The surface this nanobody covered on the DUF1232 domain-containing protein from Euzebyales was built from helices and a connecting loop, with acidic side chains set among aromatic and aliphatic ones.

The target sequence was: MRAAETDGGAAHALLRLVADVGLLLKDLATDPRVPGRDRLAAALAVAYLASPVDVIPDWILGAGQADDVMVAVVAFRRLLHGAGYDVIYELWRGTDEGLALVLTLAGVQE

The starting nanobody was: QVQLQESGGGLVQAGGSLRLSCAASGSTSIFNGMGWYRQAPGKQREFVAISRSVGTAYAGSVKGRFTISRDNAKNTVYLQMNSLEPEDTAVYYCNVKEIYDQYWGQGTQVTVSA

Computed backbone of the complex, before any changes:
């Protein structure tokens, strides 16, 4: 019972972080300060994810989802690294703890 | 509703300095960020600087010349602008960021004459 209530708080925090990252990526995708090569890489990743390619056999459907996650992670890191510290600091809408985590995960330095 | 009161703008000769202040009122205790944007005639509003609890960030064009600082007890942000150039002429807007929301001041004019 107590674990479920504690886990509920952690799940809420995770959902907030995911939402904040999504808002940051949306802002970065339209920001001219992000270098064109990094936006190009992200655009190619989006095109890959949006591809209407026929689904591979059912037994590898999970593998297809893993590929999508990996492509999203690469696009995420590419955009954040291309944007740089100052742009991310300006655009971030979440908590300061979330910002520090995002910058660390993306390997973005001042 | 958050209210922002800016001060410190004015006319200055190139190479001079100004210090802008912005006090926030009518708000909860802590903003995620407090900072400054500027808009020159005929141009889009552009980022200048922001102060967050974990650090500060600056636009490349002002880095090294402008310094942002913050007094959380007063909910006030300051922008020290040194080595001003005519290209810094703009209306400077205070901006405070809450989670998912942001608020803008009415702006203060900074004019840098050659």
């Amino acid at each position: 019972m107590r674990a479920a209530e504690t886990d509920g708080g952690a799940a809420h925090a995770l959902l907030r972080l995911v939402a904040d990252v999504g808002l940051l990526l949306k802002d970065l995708a339209t920001d001219p300060r992000v270098p064109g090569r990094d936006r190009l890489a992200a655009a190619l990743a989006v095109a890959y994810l949006a591809s209407p390619v026929d689904v591979i056999p059912d037994w590898i459907l999970g593998a297809g989802q893993a590929d999508d996650v990996m492509v999203a992670v690469v696009a995420f890191r590419r955009l954040l690294h291309g944007a740089g510290y100052d742009v991310i600091y300006e655009l971030w809408r979440g908590t300061d703890e979330g910002l520090a985590l995002v910058l660390t995960l993306a390997g973005v330095q001042e | 509703q958050v209210q922002l009161q800016e001060s410190g703008g004015g006319l200055v000769q190139a190479g001079g300095s100004l210090r802008l202040s912005c006090a926030a009122s009518g708000s909860t205790s802590i903003f995620n960020g407090m900072g400054w944007y500027r808009q020159a005639p005929g141009k889009q509003r552009e980022f200048v600087a922001i102060s967050r609890s974990v650090g500060t960030a600056y636009a490349g064009s002002v880095k090294g010349r402008f310094t942002i600082s913050r007094d959380n007890a007063k909910n006030t942000v300051y922008l020290q602008m040194n080595s001003l150039e005519p290209e810094d002429t703009a209306v400077y807007y205070c901006n405070v960021k809450e989670i998912y929301d942001q608020y803008w001041g009415q702006g203060t004019q900074v004019t840098v004459s050659a």

Every structure and binding outcome here was predicted by a model rather than measured. Numbering runs sequentially along each chain and follows no antibody scheme. Each round made its swaps in the template, meaning the best binder up to that point.

Round 1 combined p.Ile50Leu in CDR2 with p.Tyr100Asn in CDR3. Ile50 had rested on target Tyr89, while Tyr100 had hydrogen-bonded to target Asp20 and lain against Leu23 and Arg93. Following these swaps, predicted binding was essentially unaltered, and the template stayed. Leu50 kept the Tyr89 contact, Asn100 bonded to target Arg16, and binder Arg52 gained packing against target Asp96 and Leu99, which may have offset the missing ring.

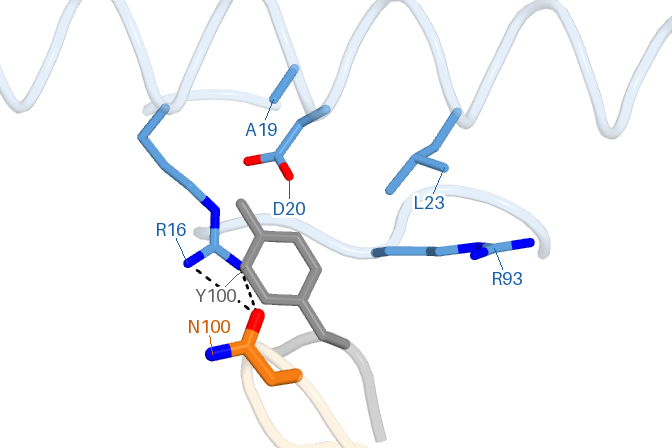
The p.Tyr100Asn swap near target Arg16, Asp20, Leu23 and Arg93, with the old side chain gray, the new one orange and target residues blue. In every panel, a dashed line is a polar contact in that particular model; the discussion ignores those that don't recur across predictions.

Round 2 tried p.Asn32Ser in CDR1, where the asparagine had hydrogen-bonded to the backbone of target Gly94. Predicted binding went down sharply. No reliable pose emerged, so I can only suggest that serine was too short to reach that backbone.

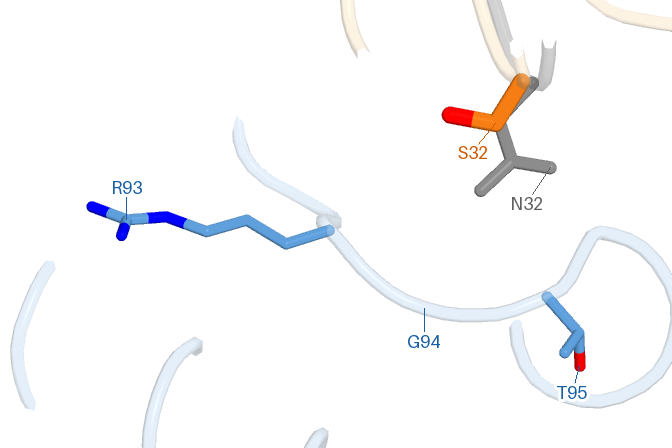
The p.Asn32Ser swap beside target Arg93, Gly94 and Thr95.

Round 3 introduced p.Gly55Leu at a CDR2 glycine that had grazed target Tyr89. Modelled binding under this swap was severely impaired, and the binder could not be placed with confidence. Leucine may have crowded the interface or strained a turn that needed glycine's flexibility.

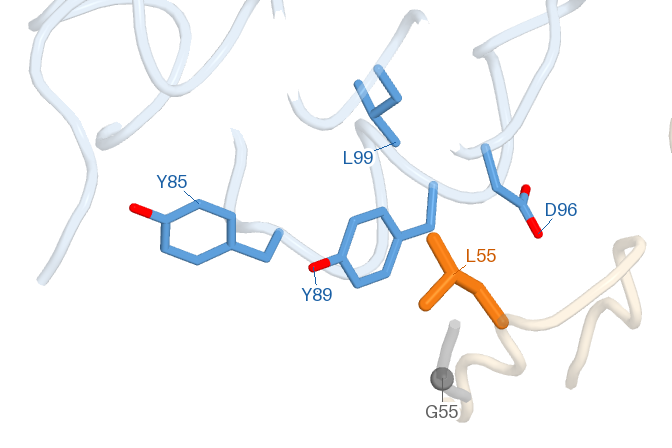
The p.Gly55Leu swap with target Tyr85, Tyr89, Asp96 and Leu99.

Round 4 made p.Arg52Lys in CDR2. The arginine had formed a salt bridge with target Asp96 and lain against target Tyr89 and Trp92, hydrogen-bonding to both backbones. The variant was predicted to lose much of its affinity, and its position was uncertain. Charge alone was apparently insufficient, since lysine's single amine cannot reproduce a guanidinium's spread of hydrogen bonds.

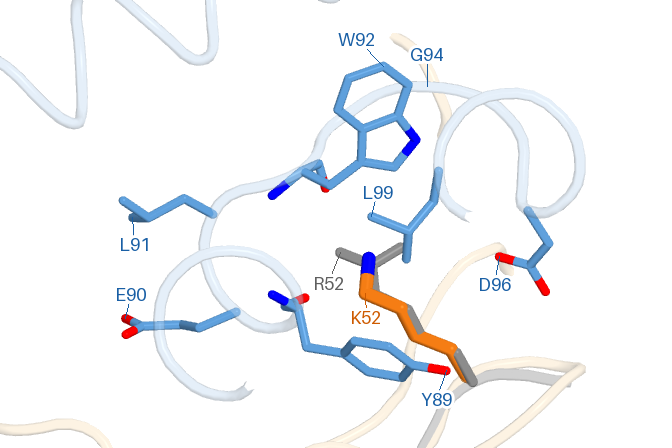
The p.Arg52Lys swap, overlaid on the template's pose, with target Tyr89, Trp92 and Asp96.

Round 5 paired p.Arg52Lys with p.Gly55Phe, changing both that arginine and the glycine beside target Tyr89. Following the pair, computed binding was greatly reduced, with no dependable pose. The aromatic ring did not rescue the lysine, although its own effect could not be separated.

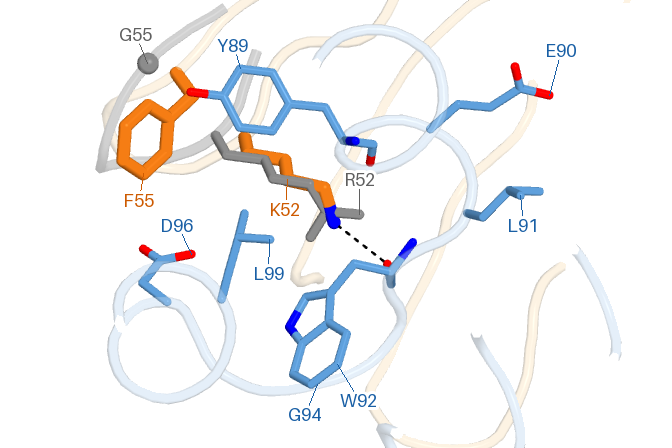
The p.Arg52Lys and p.Gly55Phe swaps among target Tyr89, Trp92, Asp96 and Leu99.

Round 6 tested p.Tyr58Arg in CDR2, where the tyrosine had bonded to target Asp86 through its own backbone. Predicted binding went up, and this became the template. Arg58 only brushed target Asp86 and Glu110. Elsewhere, binder Arg52 gained contact with target Leu99 and binder Ala57 with target Tyr85, while binder Val54 lost its packing against target Tyr89. A positive charge near two acids may have helped, as may the repacking.

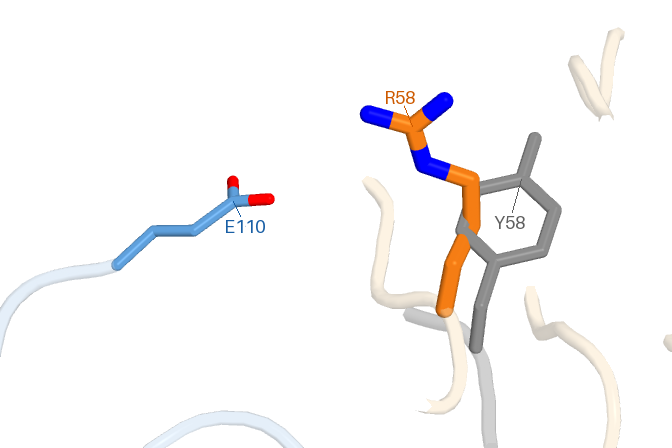
The p.Tyr58Arg swap with target Glu110.

Round 7 joined p.Asn32Ser to p.Val54Asp. Asn32 had bonded to target Gly94, and Val54 had touched target Asp96 and Ala100 while its backbone bonded to Tyr89. Binding under these swaps was predicted to be badly impaired, and no convincing complex formed. The serine had already been damaging alone, and repulsion between the new aspartate and target Asp96 possibly added to that.

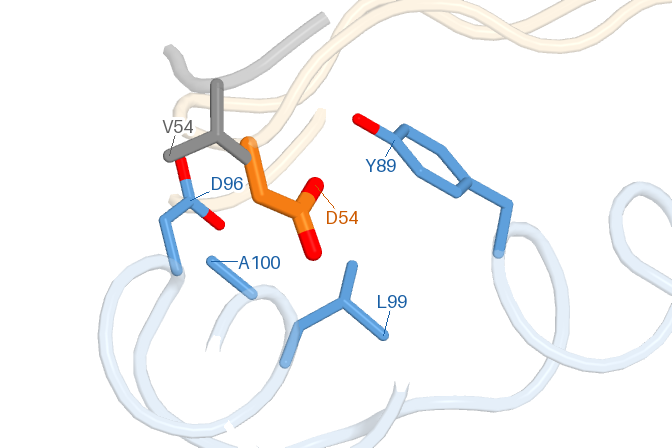
The p.Val54Asp swap, overlaid on the template's pose, with target Tyr89, Asp96 and Ala100.

Round 8 took p.Tyr100Asn alone, replacing the ring that had met target Asp20 and Arg93. This variant lost a great deal of predicted affinity and had no trustworthy pose. Losing the ring's contacts was the likely cause. The same swap had been tolerated in round 1, however, with Leu50 and Tyr58 in the binder, so its cost seemed to depend on context.

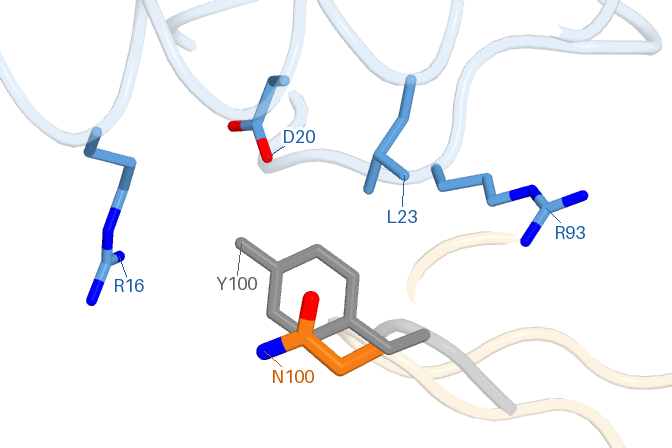
The p.Tyr100Asn swap with target Arg16, Asp20, Leu23 and Arg93.

Round 9 made p.Ala57Gly, at a CDR2 alanine that had sat against target Tyr85, Asp86 and Tyr89. Following this swap, modelled binding was greatly enhanced, and the variant became the template. Gly57 itself hardly met the target, but binder Ile50 now reached target Glu90, and binder Asn32 leaned on target Thr95 and moved its hydrogen bond from the Gly94 backbone to that of Asp96. Binder Arg52 lost its Leu99 contact and binder Val54 its backbone bond. Removing the methyl probably let the binder settle differently against the helices.

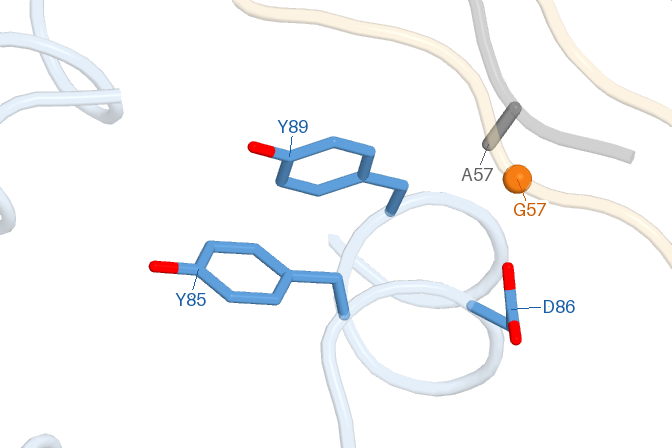
The p.Ala57Gly swap beside target Tyr85, Asp86 and Tyr89.

Round 10 combined p.Asn32Asp and p.Arg58Phe. Asn32 had contacted target Thr95 and Asp96, and the Arg58 backbone by then bonded to target Asp86. Computed binding went up, and both swaps entered the template. Phe58 kept the backbone bond, while Asp32 kept the asparagine's contacts and added packing against Asp96, despite their like charges. The contacts did not clearly explain the gain, and neither swap could be credited alone.

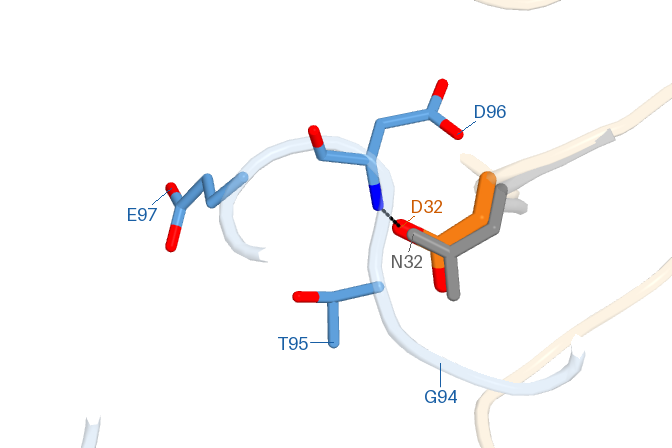
The p.Asn32Asp swap with target Gly94, Thr95, Asp96 and Glu97.

Round 11 tried p.Ile99Gly in CDR3, where isoleucine had rested on target Thr95. Predicted binding under this swap was roughly preserved, and the template was retained. Gly99 merely skimmed the target loop, and binder Tyr100 lost its contact with target Leu23 and its backbone bond to Arg93. Those interactions apparently contributed little here.

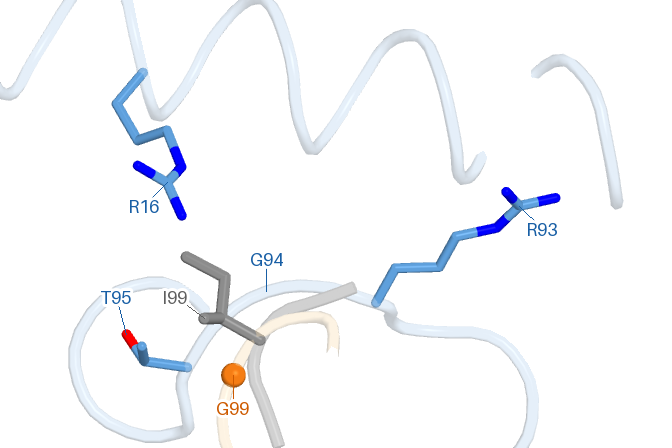
The p.Ile99Gly swap near target Arg93, Gly94 and Thr95.

Round 12 coupled p.Val54Ser with p.Gly57Ala. Val54 now nestled among target Tyr89, Leu99, Ala100 and Leu103, and Gly57 lay lightly against target Asp86 and Tyr89. The variant was expected to lose affinity heavily and could not be positioned reliably. Either a hydroxyl in that hydrophobic patch or the restored methyl could have been responsible, and perhaps both were.

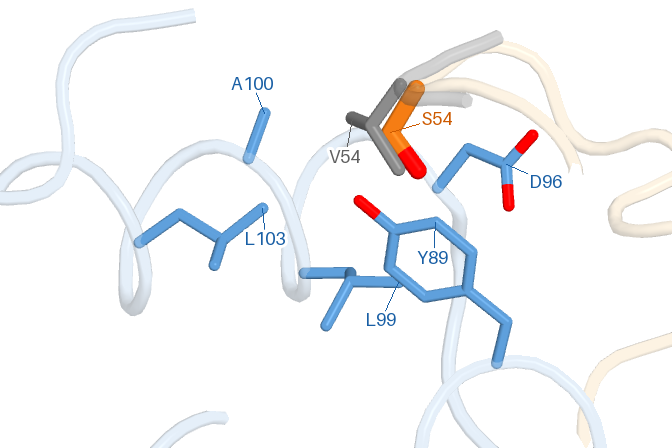
The p.Val54Ser swap, overlaid on the template's pose, with target Tyr89, Leu99, Ala100 and Leu103.

Round 13 put p.Val54Ile into the same hydrophobic patch. Following the swap, predicted binding was strongly reduced. Ile54 retained target Tyr89 and Leu99 but not Ala100 or Leu103, and binder Tyr100 lost packing against target Leu23 and Arg93. One extra carbon seemed enough to disturb the fit as far away as CDR3.

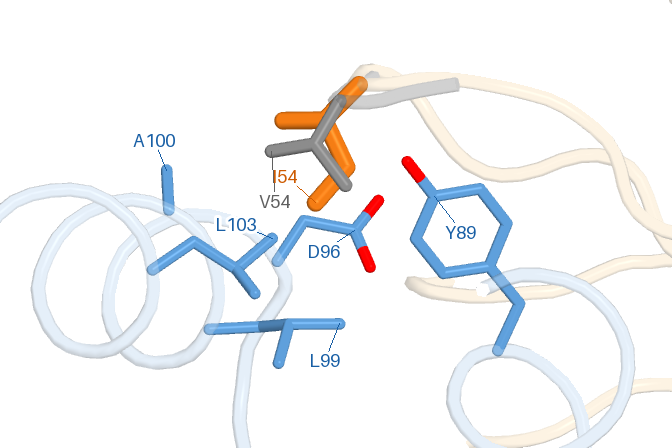
The p.Val54Ile swap among target Tyr89, Leu99, Ala100 and Leu103.

Round 14 tested p.Phe31Leu, at a CDR1 residue with no lasting target contact. Modelled binding stayed about level, and the template did not change. Leu31 was similarly unengaged, which probably explained the tolerance, although binder Tyr100 slipped off target Leu23.

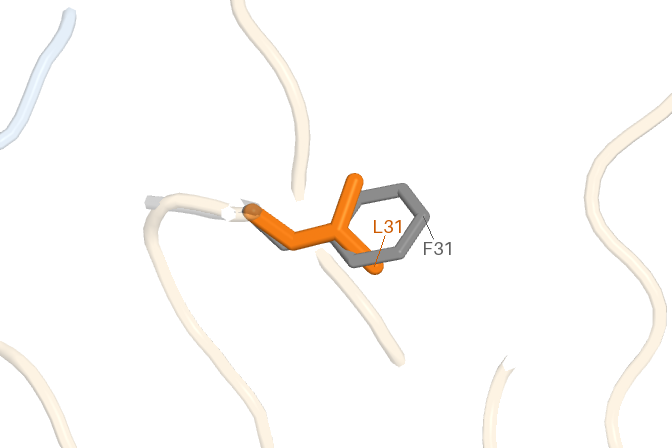
The p.Phe31Leu swap, with no target residue near enough to draw.

Round 15 made p.Tyr100Lys. The tyrosine had hydrogen-bonded to target Asp20 and the Arg93 backbone, lying against both residues and Leu23. Computed binding under this swap was severely impaired. Lys100 only grazed Arg93, while binder Asp32 and Ile99 lost packing against target Asp96 and Thr95, respectively. No salt bridge to Asp20 appeared, suggesting that a flexible cation was a poor substitute for the phenol ring.

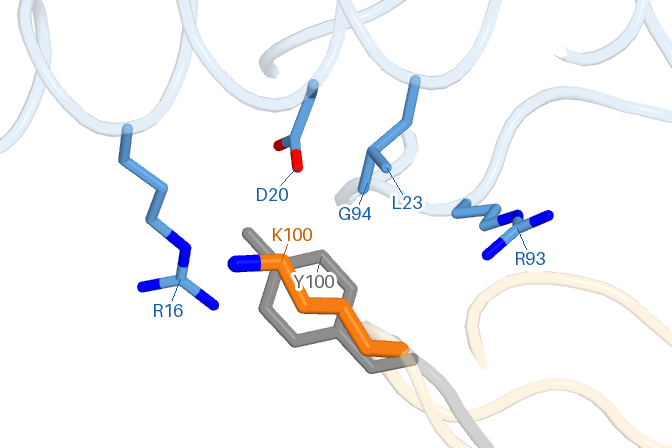
The p.Tyr100Lys swap with target Asp20, Leu23 and Arg93.

Round 16 introduced p.Val54Tyr, where valine had touched target Tyr89, Leu99, Ala100 and Leu103. The variant lost much of its predicted affinity. Tyr54 met Tyr89, Asp96 and Leu99, and binder Asp32 no longer packed against target Thr95 or Asp96. The ring was probably too bulky and displaced CDR1.

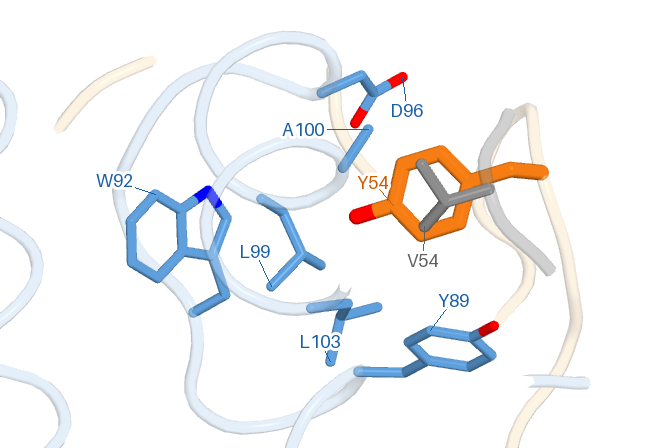
The p.Val54Tyr swap among target Tyr89, Trp92, Asp96 and Leu99.

Round 17 combined p.Phe31Leu and p.Ile99Gly, replacing the unengaged phenylalanine and the isoleucine on target Thr95. Following both, predicted binding was practically unaltered, so neither was carried forward. The contacts changed as in round 11, again suggesting that these side chains bore little load.

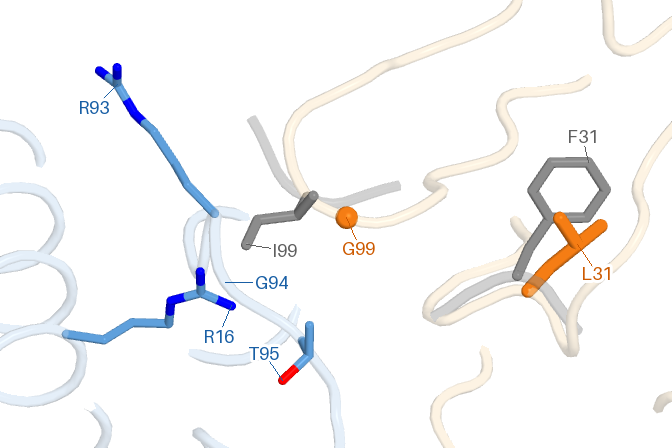
The p.Ile99Gly and p.Phe31Leu swaps, with target Arg93, Gly94 and Thr95.

Round 18 tried p.Val54Met, at the valine seated between target Tyr89, Leu99, Ala100 and Leu103. Modelled binding went down steeply. Met54 kept most of those neighbours but exchanged Leu103 for Asp96. That modest change hardly explained the size of the loss, though a long, flexible chain may have fitted less snugly than valine.

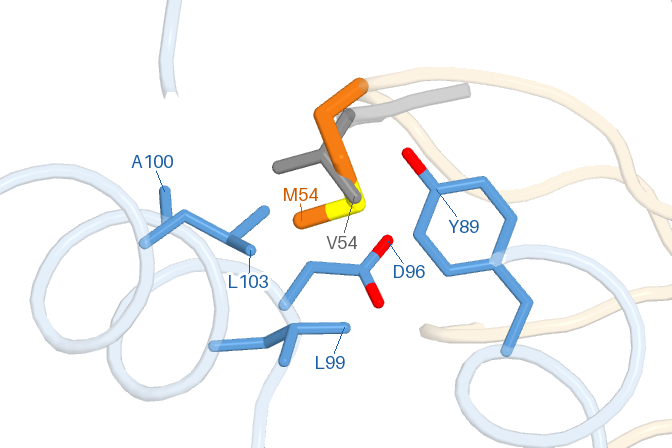
The p.Val54Met swap with target Tyr89, Asp96, Leu99, Ala100 and Leu103.

The best design overall came from round 10 and carried p.Asn32Asp, p.Ala57Gly and p.Tyr58Phe relative to the start. It was predicted to bind far better than the starting nanobody, with a confidently modelled interface.

Its sequence was: QVQLQESGGGLVQAGGSLRLSCAASGSTSIFDGMGWYRQAPGKQREFVAISRSVGTGFAGSVKGRFTISRDNAKNTVYLQMNSLEPEDTAVYYCNVKEIYDQYWGQGTQVTVSA

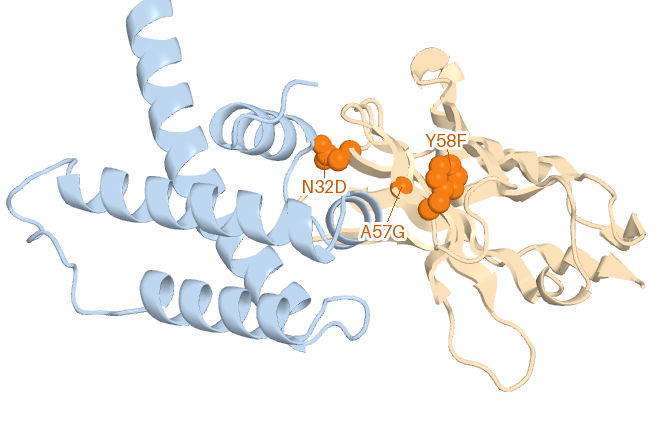
The final complex, with the target pale blue, the binder pale orange and side chains that differ from the start as orange spheres.

The predictions favored a binder anchored through CDR2. Arg52 engaged target Asp96 and the Tyr89 and Trp92 backbones, compact Val54 filled the patch around target Leu99, and glycines suited positions 55 and 57. On the flanks, they favored binder Tyr100 against target Asp20 and Arg93, and asparagine or aspartate at position 32, the latter tested only alongside Phe58. Binder Ser53 on target Asp96, framework Tyr37 and Phe47 on target Glu90, and framework Lys63 on target Asp86 also made contacts but were never varied.

Binder positions 31 and 99 tolerated the swaps tried, and position 58, which bonded through its backbone, accepted aromatic or basic side chains. The changes to avoid, on these predictions, were serine at 32, lysine at 52, bulk at 55, even a methyl at 57, anything larger or more polar than valine at 54 and, in most settings, removal of the tyrosine at 100.